Substitutions in a nanobody against a Marseillevirus DUF5858 protein

The target is a DUF5858 domain-containing protein from an unclassified Marseillevirus: MFRVTQNIHFHLPDSDITIPFVFTKKEEVQEFCKFCDALFEDSEYVFEWEEESSGNVFSLNADVDTLVITVHNKTGLSVEWRLDVSRSVKRSFKGAKNNISKFLE

The starting binder is a nanobody, numbered sequentially along its chain: QVQLQESGGGLVQAGGSLRLSCAASGGDPLFLQMAWFRQAPGKAREFAAGIYYASGKTDYEDSVKGRFTISRDNAKNTMYLQMNSLKPEDTAVYYCAATDTGVGSRRRKEEDYDYWGKGTQVTVSS

In silico complex, binder last:
């Protein structure tokens, strides 16, 4: 059974956070990699997927200089992080892309 | 058996407005993207507007941008299309479409969507 967990650590001015991204389809890993490339190029890209075990929906929404991460649960609660697309944020996604792309073979 | 049902179509004079609705029934799957397509007489069905579940980000075909507003109410599992400043060229059957698969980029092609309504006629007279 295909199942990949990629923890991404963000070092923010007021706190550090870790978000566990779970992919259960190779298509989701492929789309995550496309999202990372768009982020590195300062391009717009939206990637949303449902994490099957929890039913939570993740959203990665990149604008030119802003990344919005949303986790939306089935009970109507959501958490949103609005990040500046910094060198640190890009480095975190570069590491994640390098790790996760190994599962596309 | 998920079914999508459009409503709100009709006859309207140019410059007028209509509001279309699309409601889902039969198990209420989580739709990660929903969209409106339209098919004018003698033409292929084409993408008009789309909306994401979590972000609420929208995508509009150039010919409707600024005149149409897509929205959704996730609690009601319902999607809407507010159509303003209607033109005779907007005359078409409007279809509700949805997918429950993860999406990473704009989904404007018919094959990107798994669920389809039967359509509602919109006629704009000059």
């Amino acid at each position: 059974m295909f199942r990949v967990t990629q923890n991404i650590h963000f070092h923010l001015p007021d706190s550090d956070i870790t978000i566990p991204f779970v992919f259960t389809k190779k298509e989701e890993v492929q789309e995550f990699c496309k999202f990372c490339d768009a982020l590195f190029e300062d391009s717009e890209y939206v990637f949303e997927w449902e994490e099957e075990s929890s039913g939570n929906v993740f959203s990665l929404n990149a604008d030119v200089d802003t990344l919005v991460i949303t986790v939306h649960n089935k009970t109507g609660l959501s958490v949103e992080w609005r990040l500046d697309v910094s060198r640190s944020v890009k480095r975190s996604f570069k590491g994640a892309k390098n790790n996760i792309s190994k599962f596309l073979e | 058996q998920v079914q999508l049902q459009e409503s709100g179509g009709g006859l309207v004079q140019a410059g007028g407005s209509l509001r279309l609705s699309c409601a889902a029934s039969g198990g209420d799957p989580l739709f990660l993207q929903m969209a409106w397509f339209r098919q004018a007489p003698g033409k292929a069905r084409e993408f008009a507007a789309g909306i994401y579940y979590a972000s609420g980000k929208t995508d509009y075909e150039d010919s409707v941008k600024g005149r149409f507003t897509i929205s959704r109410d996730n609690a009601k599992n319902t999607m809407y299309l507010q159509m303003n400043s209607l033109k005779p060229e907007d005359t078409a059957v409007y279809y509700c479409a949805a997918t429950d698969t993860g999406v990473g980029s704009r989904r404007r092609k018919e094959e990107d969507y798994d669920y389809w309504g039967k359509g509602t006629q919109v006629t704009v007279s000059s």

All structures and binding effects here are computed rather than measured, and could be mistaken.

Trial 1. Would the binder bind better or worse after L32E, in CDR1?

Prediction: Worse, apparently. Binder Leu32 rests against target Trp49 and Val57, whereas the glutamate variant cannot be placed reliably on the target. A charge is probably a poor match for these nonpolar side chains. The starting sequence remains the working design.

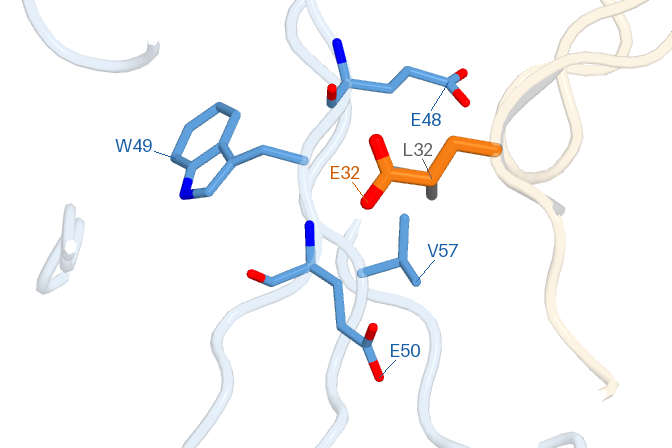
L32E overlaid on the earlier design's pose near target Trp49 and Val57, with the old side chain gray, the new one orange and target residues blue. Throughout, dashed lines are the polar contacts of just the one model drawn; some don't hold up in repeat predictions, and the text doesn't count them.

Trial 2. If we make S55T, in CDR2, do we lose affinity?

Prediction: Yes, affinity falls. Binder Ser55 hydrogen-bonds to target Glu48 through both its backbone and its hydroxyl. Threonine also has a hydroxyl, yet the binding position becomes uncertain, so its extra methyl may crowd the site. Ser55 stays.

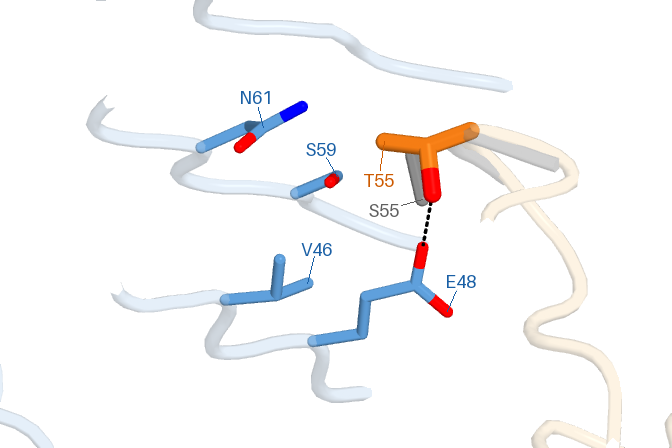
S55T with target Val46, Glu48, Ser59 and Asn61.

Trial 3. Should I expect S55A to boost binding?

Prediction: No, expect about the same. Alanine gives up the side-chain hydrogen bond to target Glu48 but keeps the backbone one. The hydroxyl therefore seems dispensable, provided the replacement fits. The working design is unchanged.

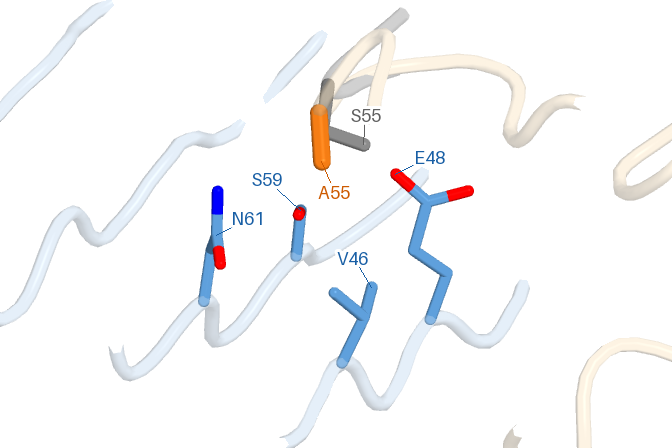
S55A with target Val46, Glu48, Ser59 and Asn61.

Trial 4. I'm curious: does Y52P, in CDR2, leave the target bound more firmly than the working design does?

Prediction: No, less firmly. Binder Tyr52 lies against target Val46 and Glu48, and with proline no dependable arrangement emerges. Proline removes the broad aromatic surface and restricts the backbone just ahead of the residues that bond to Glu48. Either could be responsible, and the substitution is dropped.

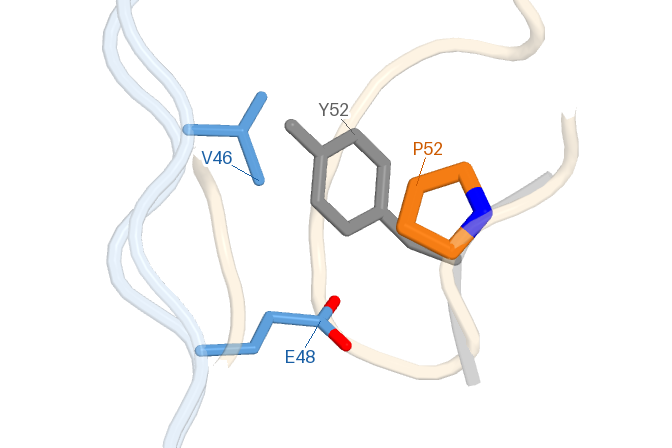
Y52P overlaid on the earlier design's pose, with target Val46 and Glu48.

Trial 5. Does binding get better or worse with A54K, in CDR2?

Prediction: Worse. Binder Ala54 makes a backbone hydrogen bond to target Glu48. Lysine might seem a natural partner for that acid, but it leaves the docking in doubt. A long side chain may not fit where the backbone comes so close to the target. Ala54 is retained.

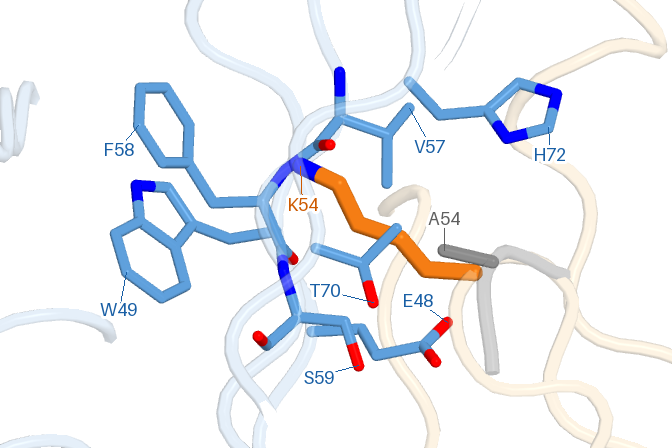
A54K overlaid on the earlier design's pose, with target Glu48, Val57, Ser59 and His72.

Trial 6. If we make L30I, in CDR1, do we lose affinity?

Prediction: No, we gain it. Binder Leu30 touches target Val57, and isoleucine keeps that contact while also meeting target Glu50. The two side chains are equal in size and similarly nonpolar, so the benefit probably comes from shape: isoleucine branches closer to the backbone. L30I enters the working design.

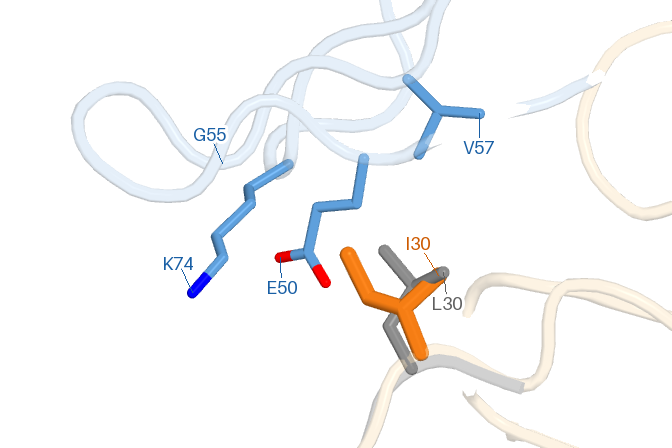
L30I with target Glu50, Gly55 and Val57.

Trial 7. Should I expect G104M, in CDR3, to boost binding?

Prediction: No, expect a decline. In the working design, the backbone of binder Gly104 hydrogen-bonds to Glu31, in a target helix. Methionine only grazes target Glu31, Tyr45 and Val46, and neighboring binder Ser105 loses its backbone-to-backbone bond with Val46. Having no side chain probably lets glycine bring the loop close enough for these bonds, and it stays.

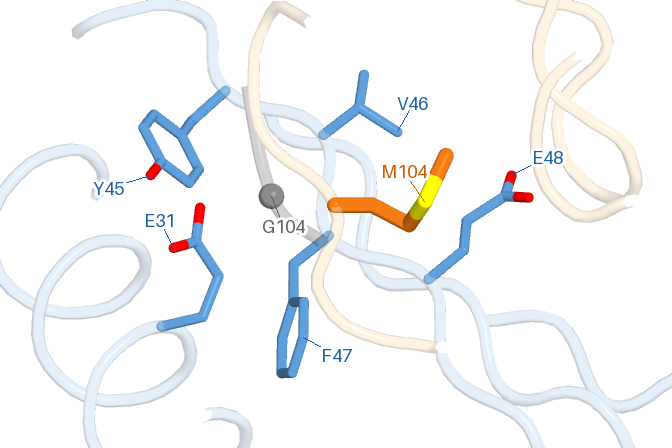
G104M with target Glu31, Tyr45 and Val46.

Trial 8. I would appreciate your insight: does A54Q hold the target more firmly than the working design does?

Prediction: No, far less firmly. Where binder Ala54 bonds through its backbone to target Glu48, glutamine yields no trustworthy placement. It is neutral and lysine is charged, but both are long, which points to limited room at this position. Alanine is kept.

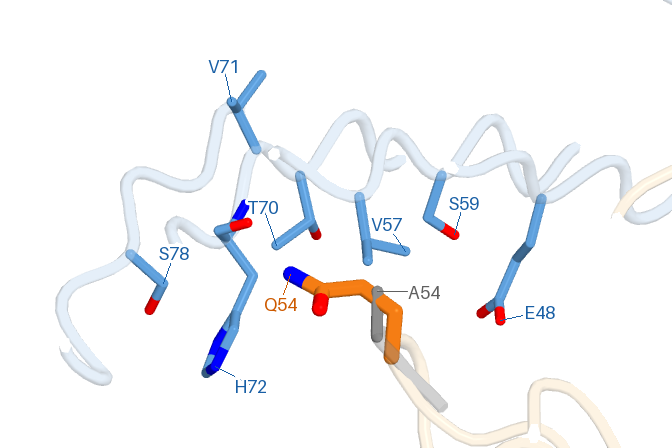
A54Q with target Glu48, Val57, Thr70 and His72.

Trial 9. Would the binder bind better or worse after I30M?

Prediction: Much worse. Binder Ile30 sits against target Glu50 and Val57, while the methionine variant has no convincing binding position. Methionine is also hydrophobic, but longer, unbranched and more flexible, so nonpolar character alone appears insufficient. Ile30 remains.

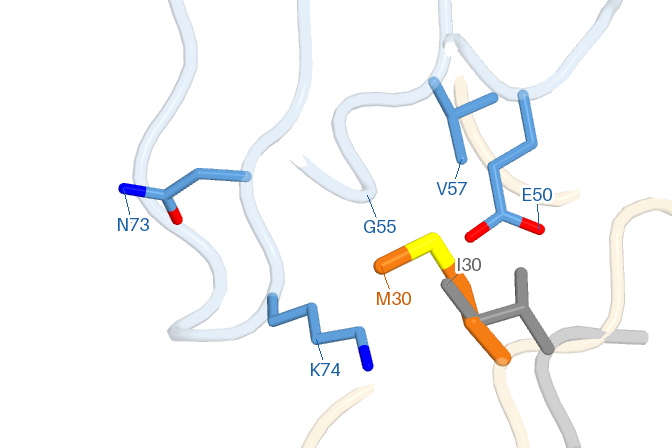
I30M with target Glu50, Gly55 and Val57.

Trial 10. If we make K57Q, in CDR2, do we lose affinity?

Prediction: Yes, affinity falls. Binder Lys57 leans on target Val46 in the working design, and in the starting design it also formed a salt bridge with target Glu44. With glutamine, the docking is unresolved. Losing a positive charge near an acidic surface may be the cost, though the Val46 contact alone cannot show that. Lysine stays.

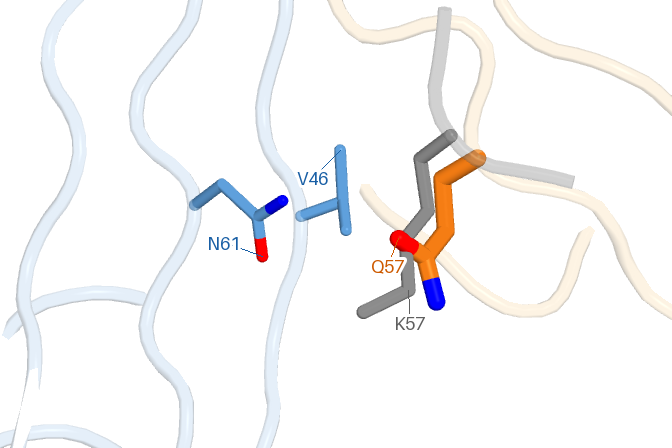
K57Q with target Val46 and Asn61.

Trial 11. Should I expect S55E to boost binding?

Prediction: No, expect a steep decline. Binder Ser55 bonds to target Glu48, and the glutamate variant cannot be positioned with any assurance. It brings both bulk and a negative charge next to that acid, so repulsion probably compounds crowding. The substitution is discarded.

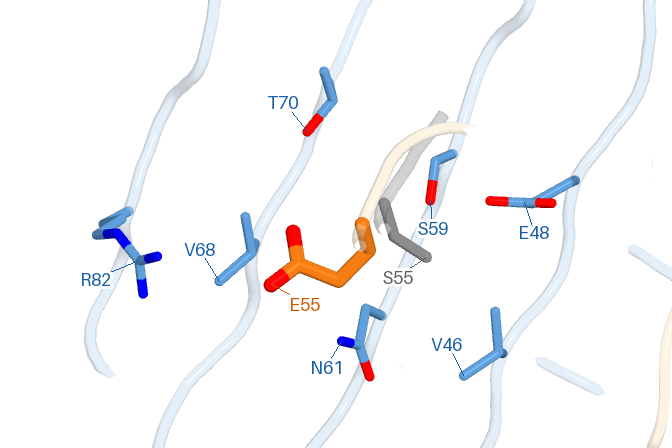
S55E with target Val46, Glu48, Ser59 and Asn61.

Trial 12. I'm curious whether S55N secures the target more firmly than the working design does. Does it?

Prediction: No, less firmly. Asparagine could in principle donate a hydrogen bond to target Glu48, as binder Ser55 does, but no reliable complex results. Together with threonine and glutamate, this suggests that anything larger than serine fits poorly. Ser55 is retained.

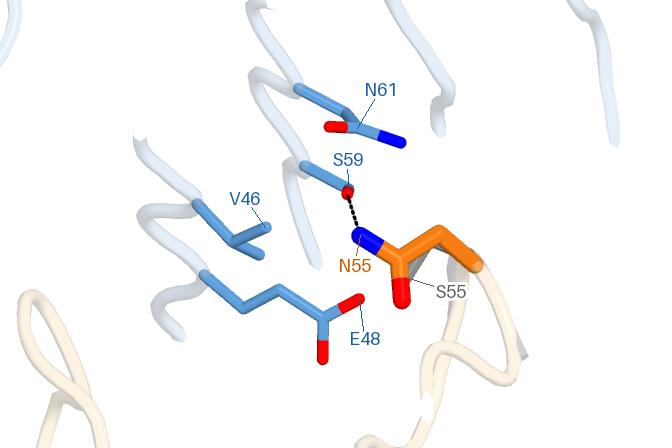
S55N with target Val46, Glu48, Ser59 and Asn61.

Trial 13. Is binding better or worse after Y53K, in CDR2?

Prediction: Worse, apparently. Binder Tyr53 bonds to target Glu48 through its backbone and lies against target Val57 and His72. The lysine variant's placement is uncertain. Lysine has the same backbone, so the likelier loss is the flat ring, which a thin, charged chain cannot imitate. Tyr53 stays.

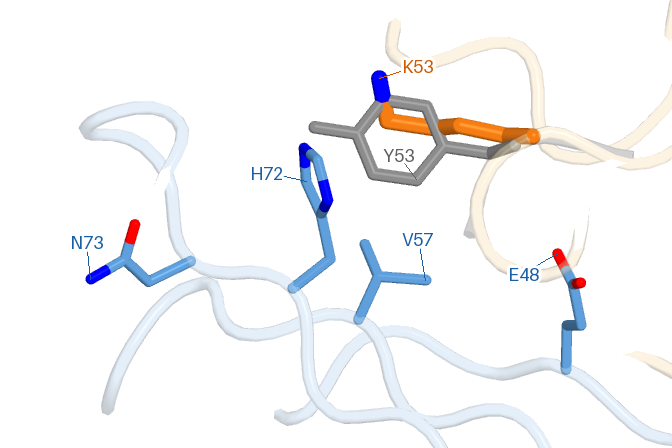
Y53K with target Glu48, Val57 and His72.

Trial 14. If we make I30Y, do we lose affinity?

Prediction: Yes, affinity falls sharply. Binder Ile30 fits against target Glu50 and Val57, but with tyrosine no credible arrangement is found. Like methionine, tyrosine reaches farther than leucine or isoleucine, suggesting that this spot suits a compact, branched side chain. Isoleucine remains.

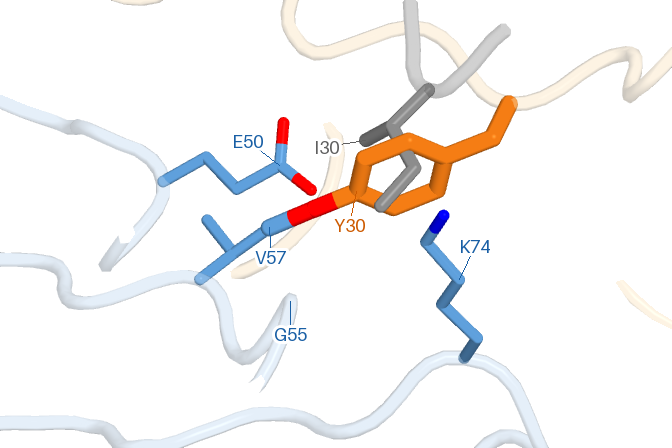
I30Y with target Glu50, Gly55 and Val57.

Trial 15. Should I expect S55G to boost binding?

Prediction: No, expect a decline. Binder Ser55 holds target Glu48 by backbone and side chain, while glycine keeps no consistent contact with the target. Alanine preserves the backbone bond without a hydroxyl, so glycine's problem may be flexibility that loosens the loop. The working design keeps serine.

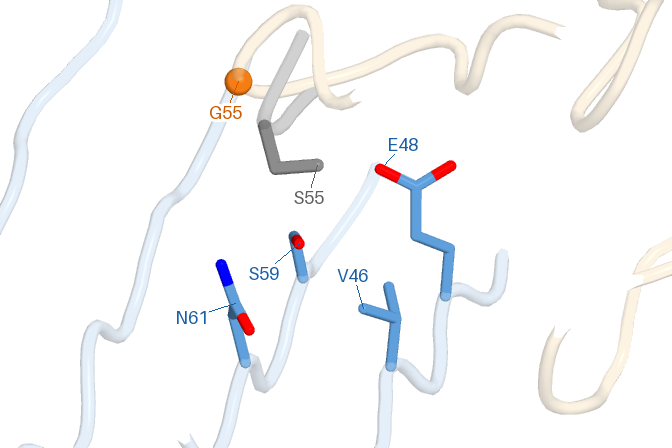
S55G with target Val46, Glu48, Ser59 and Asn61.

Trial 16. I would value your view: does L32A leave the target bound more firmly than the working design does?

Prediction: No, far less firmly. Binder Leu32 covers target Trp49 and Val57, and shortening it to alanine leaves the docking in doubt. Glutamate offers length with a charge, and alanine is nonpolar but short, so the position appears to need both size and hydrophobicity. Leu32 is kept.

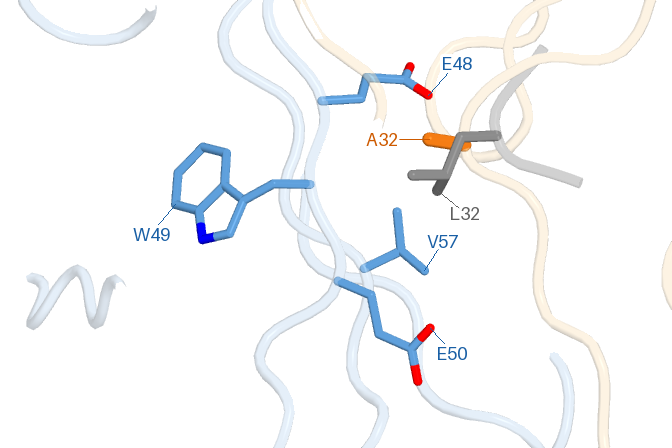
L32A with target Trp49, Glu50 and Val57.

Trial 17. Would the binder bind better or worse after Y52F?

Prediction: Better. Phenylalanine lies against target Val46 and Glu48 just as binder Tyr52 does. Elsewhere, binder Ser105 gains a hydrogen bond to the backbone of Val46, and binder Ile30 loses touch with target Glu50. Taken with the proline result, this suggests that the ring matters and its hydroxyl does not help, although the contacts do not clearly explain the gain. Y52F joins L30I in the working design.

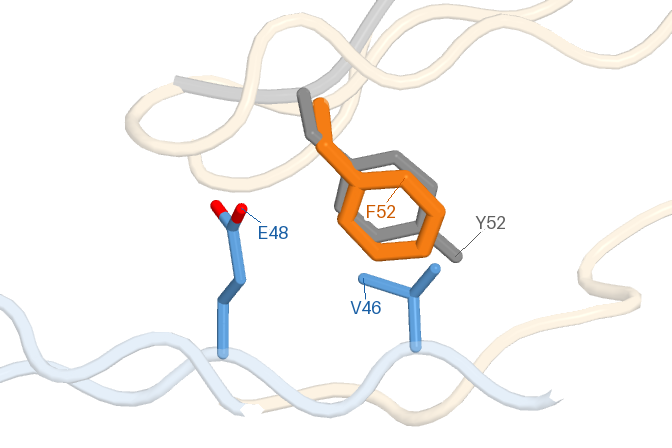
Y52F with target Val46 and Glu48.

Trial 18. If we make R108L, in CDR3, do we lose affinity?

Prediction: No, we gain it. Neither arginine nor leucine at binder position 108 stays in contact with the target, so the effect seems indirect. Binder Ala54 now touches target Val57, binder Lys57 forms a salt bridge with target Asp63, and binder Gly104 gains a backbone bond to target Glu31.

In exchange, binder Val103 loses a backbone-to-backbone bond with target Glu48, and binder Ser105 loses the bond gained in the previous trial. CDR3 may settle differently, but why that helps is unclear. R108L is carried forward.

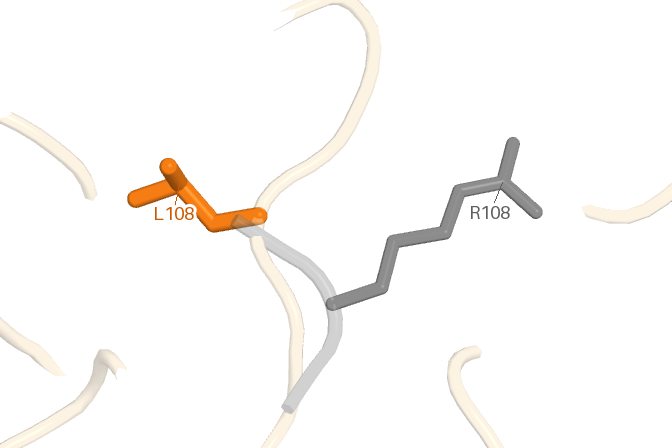
R108L, with no target residue close enough to be drawn.

The best design overall is L30I+Y52F+R108L: QVQLQESGGGLVQAGGSLRLSCAASGGDPIFLQMAWFRQAPGKAREFAAGIFYASGKTDYEDSVKGRFTISRDNAKNTMYLQMNSLKPEDTAVYYCAATDTGVGSRRLKEEDYDYWGKGTQVTVSS

It is predicted to bind far better than the starting nanobody, with moderate confidence in the modelled interface.

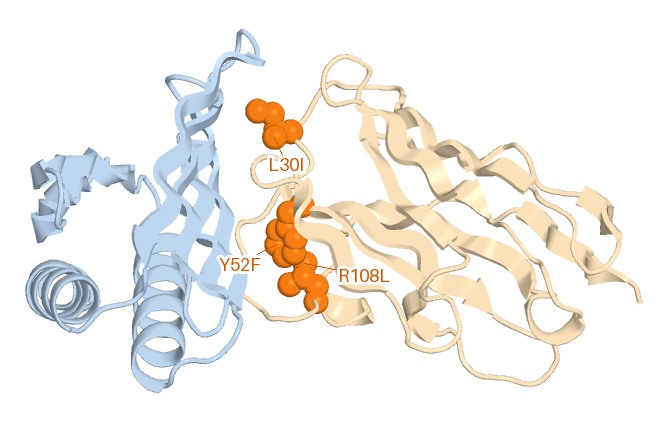
The whole final complex, with the target pale blue, the binder pale orange and the side chains that differ from the start as orange spheres.

Against this target, the predictions favor a close fit to its strands, centered on Glu48 and Val57. In CDR1, they favor compact, branched hydrophobic residues: isoleucine at binder position 30, which meets target Val57 and again Glu50 in the final model, and leucine at 32, against target Trp49 and Val57. Avoid methionine or tyrosine at 30, and glutamate or alanine at 32.

In CDR2, the backbones of binder residues 53 to 55 all bond to target Glu48. The predictions favor aromatic rings at 52 and 53, with phenylalanine over target Val46 and tyrosine over target Val57 and His72, followed by alanine at 54 and serine or alanine at 55. Lysine at binder position 57, within reach of target Asp63, is preferred to glutamine. Avoid proline at 52, lysine at 53, long side chains at 54, and glycine or larger residues at 55, especially glutamate.

In CDR3, the predictions favor keeping binder Gly104 free of added bulk. Its backbone bonds to target Glu31 and Tyr45, while that of binder Ser105 pairs with target Val46. They also favor leucine over arginine at binder position 108, even though it makes no lasting contact of its own.